The target is a DUF4298 domain-containing protein: MNKLQNKINETQKKYDELCELLPELEADLVRFQRAVMLIRELENFAADDFLHIYEVMEDGEEFDLKTNGNLSVMNEDAVWNAFCDFQRIAWARIREATAALDPNEQES

The starting minibinder is: SGKEAQRQRLIRETEPRRKELNVELDAKLDEEDDVLEKVKARLRETTAAIAEGAPRAEVERLEQEYYDLLAEARGKRQAALNVADELIGIYKQL

Predicted complex (target, then binder):
């Protein structure tokens, strides 16, 4: 097999793999947009509503805090830990995208 | 080609600024992280004071400090975003 045919074949394999990845990268963008909406609403809850609800609970009003295995949003750490995780993910995406576009900062 | 030569010159000319901005971005992200840890700690202090029946004035001071830290965290985030915005602007030229 000549060198040019090998180059075409190797390039085709890489192109084929990228073609499979691109739809998944698009789907990741959609999932990320949904997470942005969710984290904004959760941040508003933590900033605007949490302490008031906490005081009402401490005054004796009962609420149903059952979940499907996740922490309750009335746990002090739940929303803020998720916010911190989201911030880390969002900044990682910015850093990886800029690194990919920077010809001097290529990462393997 | 002349376009490729111009691109390579632009890459070389912007490299010092891009490296400086990446260092600054790291620093701004660390500052935001530090404030977010304070936000979490203050929330726990505030809920503990509420649960212990602390005086209303003390609870309100703690609540205000929590809200002040939230505003500080948002400011740190904006500072980081400003640095990232300049980096993105440079990459659009390349």
């Amino acid at each position: 097999m000549n060198k040019l045919q090998n180059k075409i074949n190797e390039t085709q394999k890489k192109y084929d793999e990228l073609c499979e990845l691109l739809p998944e990268l698009e789907a990741d963008l959609v999932r990320f947009q949904r997470a942005v909406m969710l984290i904004r609403e959760l941040e508003n809850f933590a900033a605007d509503d949490f302490l008031h609800i906490y005081e009402v609970m401490e005054d004796g009003e009962e609420f149903d805090l059952k979940t499907n295995g996740n922490l309750s949003v009335m746990n002090e750490d739940a929303v803020w830990n998720a916010f911190c995780d989201f911030q880390r993910i969002a900044w990682a995406r910015i850093r990886e995208a800029t690194a990919a576009l920077d010809p001097n900062e290529q990462e393997s | 080609s002349g376009k490729e030569a111009q691109r390579q010159r632009l890459i070389r000319e912007t490299e010092p600024r891009r490296k400086e901005l990446n260092v600054e971005l790291d620093a701004k992200l660390d500052e935001e992280d530090d404030v977010l840890e304070k936000v979490k700690a203050r929330l726990r202090e505030t809920t503990a004071a509420i649960a212990e029946g602390a005086p209303r004035a003390e609870v309100e001071r703690l609540e205000q400090e929590y809200y002040d830290l939230l505003a500080e965290a948002r400011g740190k985030r904006q500072a980081a975003l400003n640095v990232a915005d300049e980096l993105i602007g440079i990459y659009k030229q390349l």

Every structure and every change in binding described here is computed; none has been measured.

Is predicted binding worse or better with I50R, which replaces a binder isoleucine resting against the target's Tyr54, Glu55 and Glu58?

Prediction: Worse. The design has no reliable modelled placement, so its contacts are unknown. Despite the nearby acids, this site seems to prefer compact hydrophobic packing to a long, charged side chain. The start remains the parent sequence, the best so far, on which each new design is built.

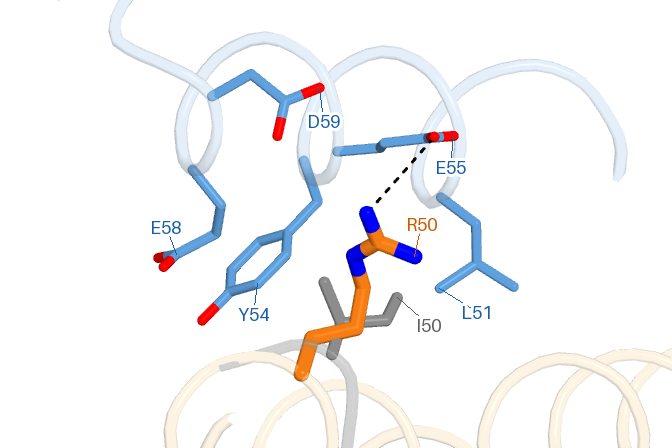
I50R is shown with the old side chain gray, the new one orange, and target residues including Tyr54, Glu55 and Glu58 blue. In every panel, a dashed line is a polar contact in that particular model; the text goes by what most predictions agree on, which may be fewer bonds.

Does V39Y+E63L raise predicted binding? The binder's Val39 touches target Trp80, while its Glu63 lies against target Leu51, near the similarly charged Glu55.

Prediction: It doesn't; it lowers it sharply, leaving no dependable model of the complex. Tyrosine may crowd Trp80, though either replacement could be responsible.

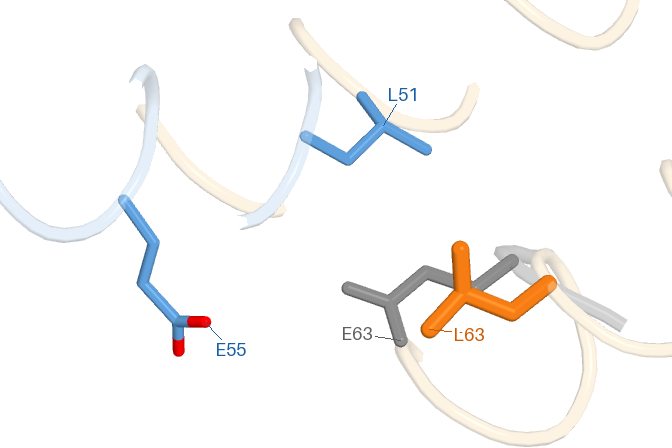
E63L is shown beside target Leu51 and Glu55.

Is the A51R design expected to bind more tightly or more loosely than the parent sequence? Ala51, in the binder's first helix, only grazes target Tyr54 and Glu58.

Prediction: More tightly. Arg51 reaches across to the target, hydrogen bonding to Tyr54, leaning on Glu58 and forming a salt bridge with Glu76. Its length and positive charge appear to suit this acidic patch. A51R joins the parent sequence.

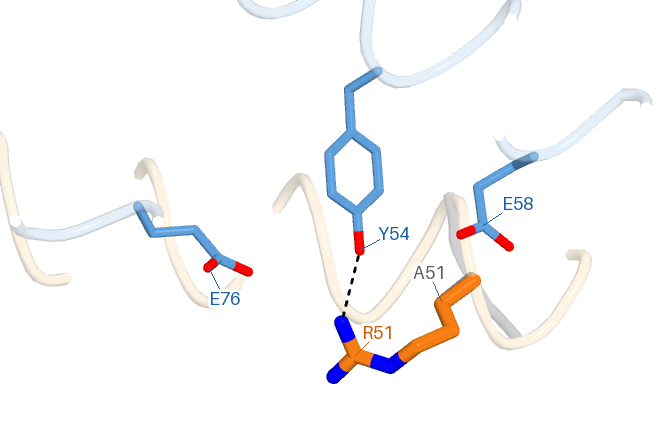
A51R is shown with target Tyr54, Glu58 and Glu76.

Is modelled binding worse or better with T47H+L70F? Binder Thr47 touches target Tyr54 and hydrogen bonds to Glu76, while Leu70, in the binder's second helix, meets target Ala47 and Trp80.

Prediction: Far worse. No trustworthy arrangement emerges. Both replacements put rings where smaller side chains fit, so crowding is plausible at either site.

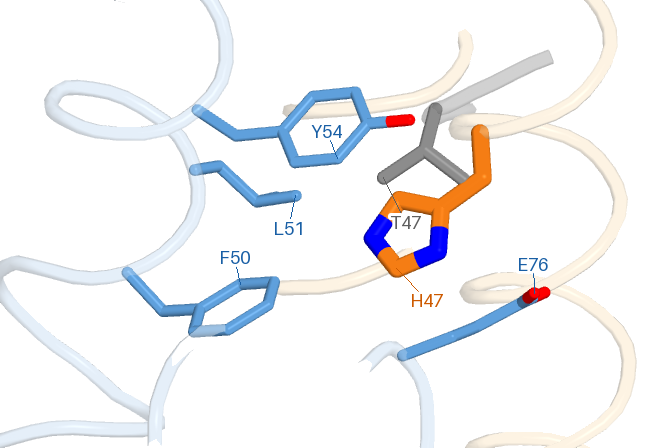
T47H is shown among target Phe50, Leu51, Tyr54 and Glu76.

Does E15Y+L29I raise computed binding? Binder Glu15 just brushes target Asn104, and binder Leu29 sits against target Trp91.

Prediction: It does. Tyr15 and Ile29 keep much the same contacts, which leaves the gain without a direct explanation. Nearby, target Arg95 gains hydrogen bonds from binder Asn22 and contact with binder Leu25, suggesting that the helix settles differently. Both replacements are carried forward.

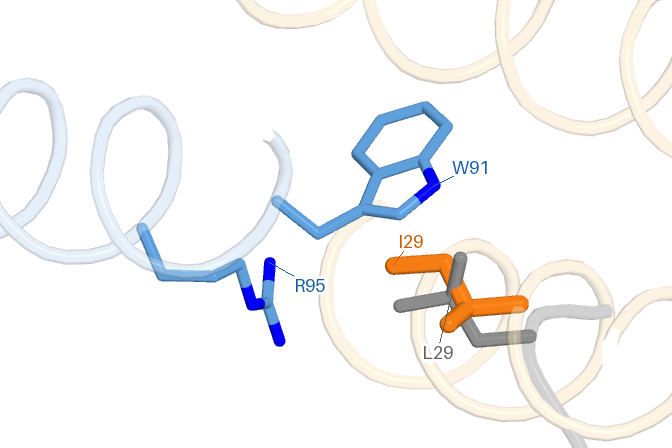
L29I is shown next to target Trp91 and Arg95.

Is L25R+Y91G predicted to bind more tightly or more loosely? Binder Leu25 lies against target Trp91 and Arg95, and binder Tyr91 against target Thr98 and Asp102.

Prediction: More loosely. Arg25 still touches Trp91 but brings positive charge close to Arg95, which loses its hydrogen bonds to binder Asn22. Gly91 makes no lasting contact. Repulsion and lost packing may both contribute.

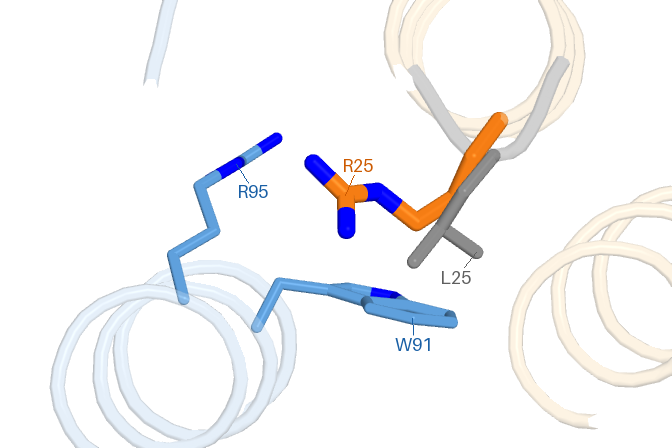
L25R is shown beside target Trp91 and Arg95.

Is predicted binding worse or better with K40Y+R44Y? Binder Lys40 touches target Trp80 and hydrogen bonds to Asn81, while binder Arg44 forms a salt bridge with target Asp77.

Prediction: Worse. Both tyrosines hydrogen bond to Asp77, with Tyr40 against Trp80 and Tyr44 against target Glu76, but the salt bridge is gone. Binder Leu36 also loses target Phe83 and Cys84, and binder Tyr66 its hydrogen bond to Trp80, so the rings may disturb the surrounding fit.

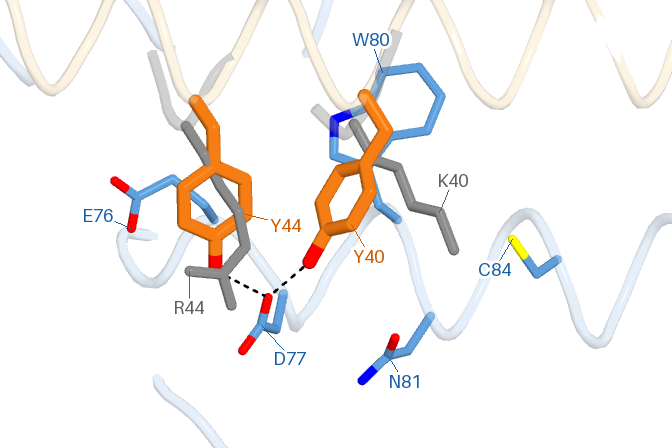
K40Y+R44Y is shown with target Glu76, Asp77, Trp80 and Asn81.

Does R74K, which replaces the binder arginine salt-bridged to target Glu43, raise modelled binding?

Prediction: It doesn't; binding is essentially flat. The shorter Lys74 scarcely reaches Glu43, suggesting that this bridge contributes little. The parent sequence keeps Arg74.

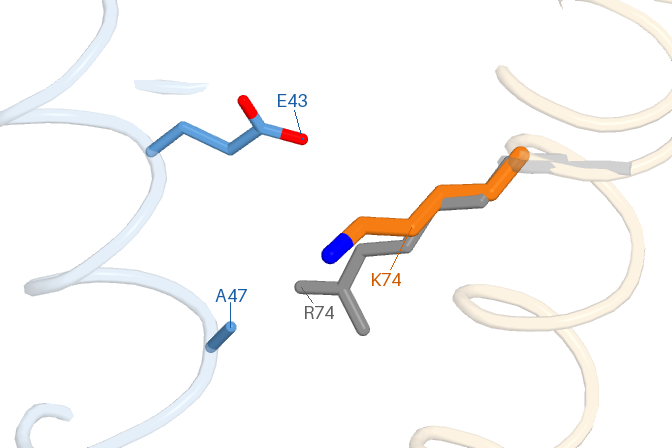
R74K is shown near target Glu43 and Ala47.

Is I11Y+R51A expected to hold the target more tightly or more loosely? Binder Ile11 rests on target Pro103, and binder Arg51 bonds with target Tyr54 and Glu76.

Prediction: More loosely. Ala51 gives up the hydrogen bond and salt bridge, a likely cost given the earlier gain from arginine. Tyr11 may add to it: it only skims target Asn104, and Pro103 loses contact with binder Leu94 as well.

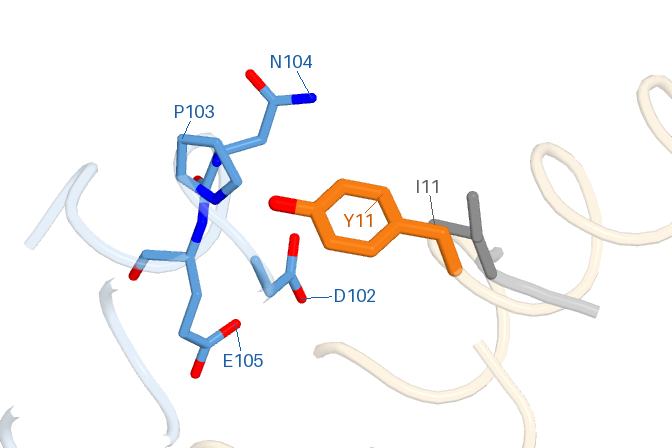
I11Y is shown alongside target Asp102, Pro103 and Asn104.

Is computed binding worse or better with T47W+R74Y? Binder Thr47 fits against target Tyr54 and Glu76, and binder Arg74 pairs with target Glu43.

Prediction: Much worse. The binder cannot be placed with any certainty. Since weakening the Glu43 contact earlier makes little difference, suspicion falls on the bulky tryptophan, though the tyrosine is never tested alone.

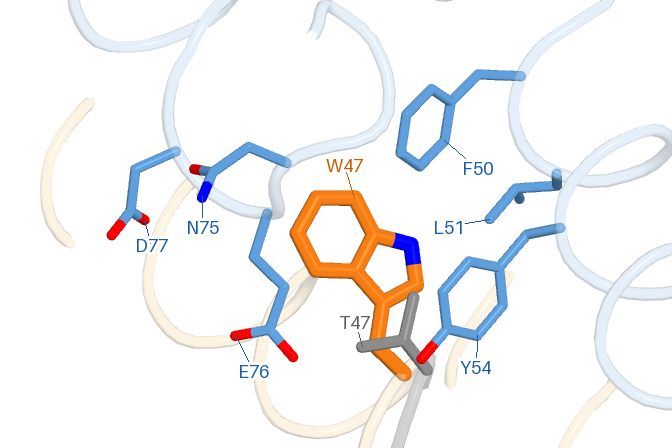
T47W is shown among target Phe50, Leu51, Tyr54 and Glu76.

Does L25K+Y66Q raise predicted binding? Binder Leu25 touches target Trp91 and Arg95. Binder Tyr66 nestles against target Leu51 and Trp80, hydrogen bonding to Trp80 and the backbone of Ala46.

Prediction: It doesn't; it lowers it greatly. Gln66 retains only a faint contact with Trp80. Lys25 stays on Trp91 but sets like charge beside Arg95, which again loses its bonds to binder Asn22. The missing ring and the repulsion probably both matter.

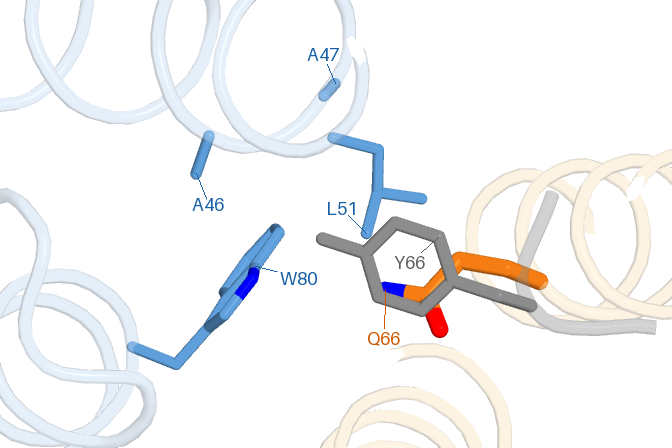
Y66Q is shown with target Ala46, Ala47, Leu51 and Trp80.

Is D33F+E63K modelled to bind more tightly or more loosely? Binder Asp33 has no stable target contact, and binder Glu63 touches target Leu51 near the acidic Glu55.

Prediction: More tightly than the parent sequence. Phe33 settles among target Cys84, Gln87, Arg88 and Trp91, while Lys63 turns a likely repulsion into a salt bridge with Glu55. Target Trp91 gains a hydrogen bond with binder Glu32 but loses binder Ala84. New packing and better charge matching could each help, and both replacements are kept.

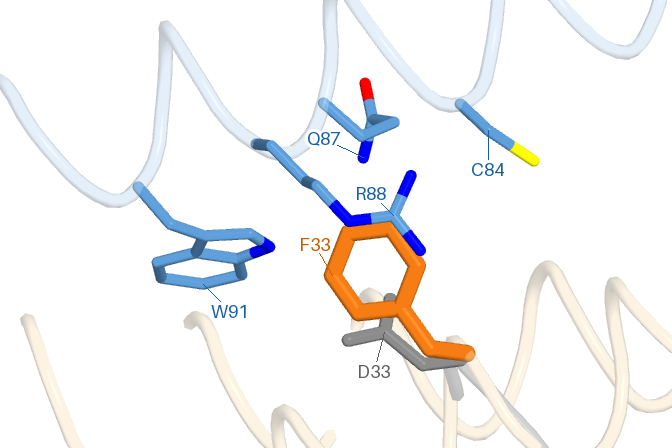
D33F is shown among target Cys84, Gln87, Arg88 and Trp91.

Is expected binding worse or better with R18Q+L70I? Binder Arg18 forms a salt bridge with target Asp102, and binder Leu70 touches target Ala47 and Trp80.

Prediction: Neither; it is about unchanged. Gln18 hydrogen bonds to target Asp102 and Asn104, and Ile70 keeps leucine's partners. The new bonds may offset the lost bridge and the contacts shed by binder Ile11 and Tyr91. Neither replacement is kept.

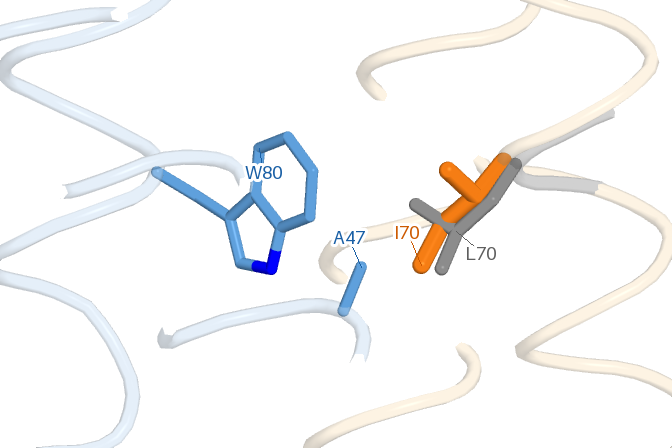
L70I is shown beside target Ala47 and Trp80.

Does Y15F raise computed binding? In the current parent sequence, binder Tyr15 lies against target Glu107.

Prediction: It doesn't; binding stays about level. Phe15 makes the same contact, so the hydroxyl seems dispensable. Tyr15 stays.

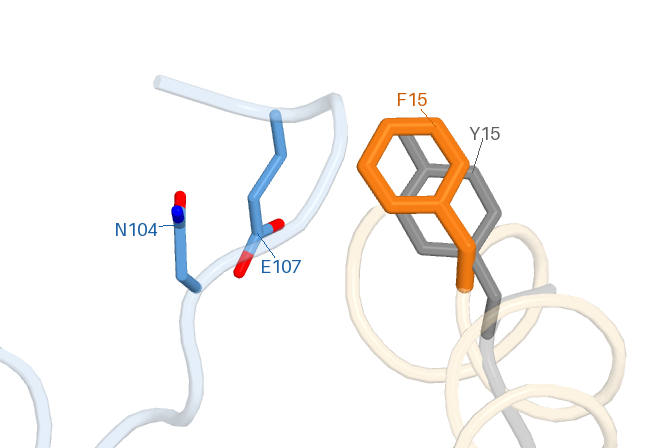
Y15F is shown near target Asn104 and Glu107.

Is I29F+A80Y predicted to bind more tightly or more loosely? The binder's Ile29 and Ala80 meet target Trp91 from different helices.

Prediction: Far more loosely. Both new rings touch Trp91, and Phe29 also reaches target Arg88, but binder Glu32 and Phe33 lose their hold on Trp91. The added bulk appears to displace better contacts.

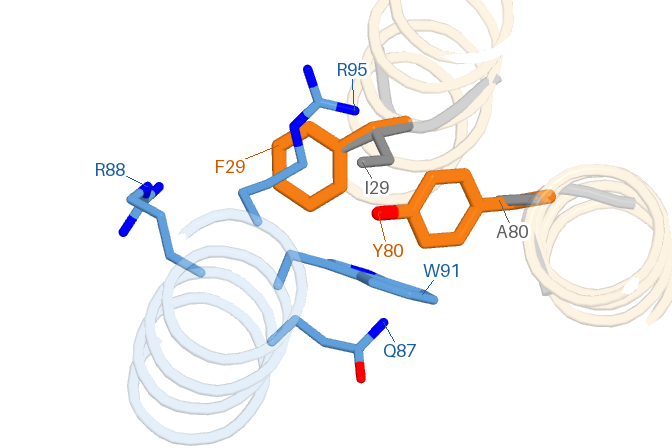
I29F+A80Y is shown with target Gln87, Arg88, Trp91 and Arg95.

Is modelled binding worse or better with L81G+Y91L? Binder Leu81 touches target Trp91, while binder Tyr91 lies on target Thr98 and hydrogen bonds to Asp102.

Prediction: Better. Gly81 hardly reaches Trp91, and Leu91 touches Thr98 and Asp102 without the hydrogen bond. Binder Leu87 now meets Thr98 too, hinting at a closer fit, but the contacts explain the gain only partly. Both replacements enter the parent sequence.

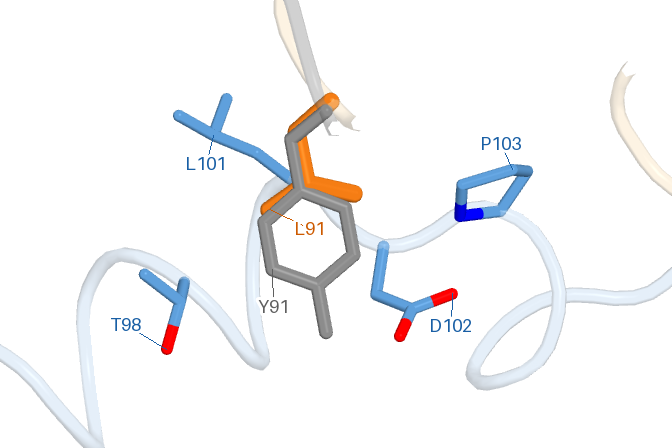
Y91L is shown beside target Thr98, Leu101, Asp102 and Pro103.

Does L91N, which replaces the binder leucine lying against target Thr98 and Asp102, raise predicted binding?

Prediction: It doesn't; it lowers it. Asn91 only grazes Thr98, binder Leu87 loses that residue, and binder Ile11 loses target Pro103. Asparagine is near leucine in size but polar, so hydrophobic packing seems to matter here. Leu91 stays.

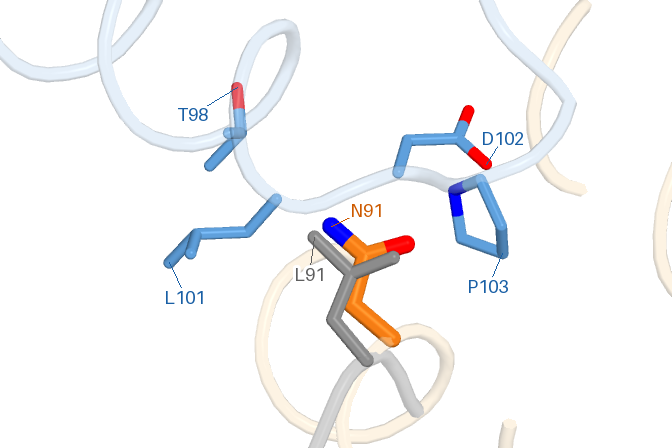
L91N is shown with target Thr98, Leu101, Asp102 and Pro103.

The best design overall carries E15Y+L29I+D33F+A51R+E63K+L81G+Y91L. Its interface is modelled with confidence, and it is predicted to bind far better than the start.

Its sequence is: SGKEAQRQRLIRETYPRRKELNVELDAKIDEEFDVLEKVKARLRETTAAIREGAPRAEVERLKQEYYDLLAEARGKRQAAGNVADELIGILKQL

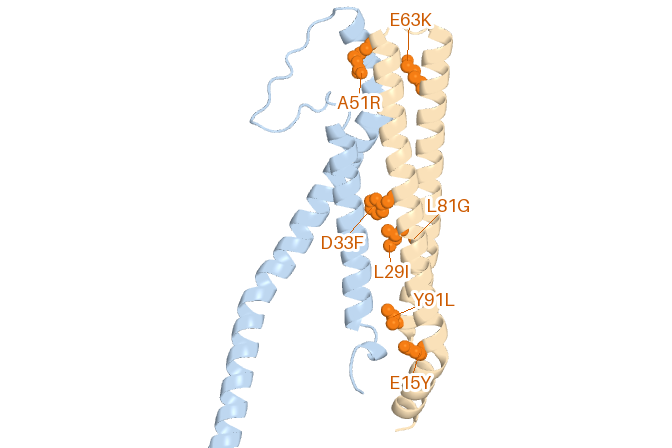
The whole final complex is shown with the target pale blue, the binder pale orange, and side chains that differ from the start as orange spheres.

What does this target want from a binder?

The predictions favor closely fitted hydrophobic side chains bordered by complementary charges. Around target Leu51, Tyr54 and Trp80, that means binder Val39, Leu43, Thr47 and Ile50, leucine or isoleucine at 70, and Tyr66 for both its ring and its hydrogen bonds. Around target Trp91, they favor binder Phe33 with aliphatic residues at 25 and 29 and a small one at 80. Near target Thr98 and Pro103, they favor binder Leu91 and Ile11. Positive charges at binder positions 44, 51 and 63 match target Asp77, Glu76 and Glu55 respectively, while binder positions 15, 18 and 74 tolerate modest changes.

The predictions disfavor arginine at binder position 50, positive charge at 25, glycine or asparagine at 91, glutamine at 66, and new rings at 29, 39, 40, 44, 47, 70 or 80. The preferences for Ile50, Arg51 and Leu91 rest on single replacements; the others are inferred from paired replacements or modelled contacts and are less certain.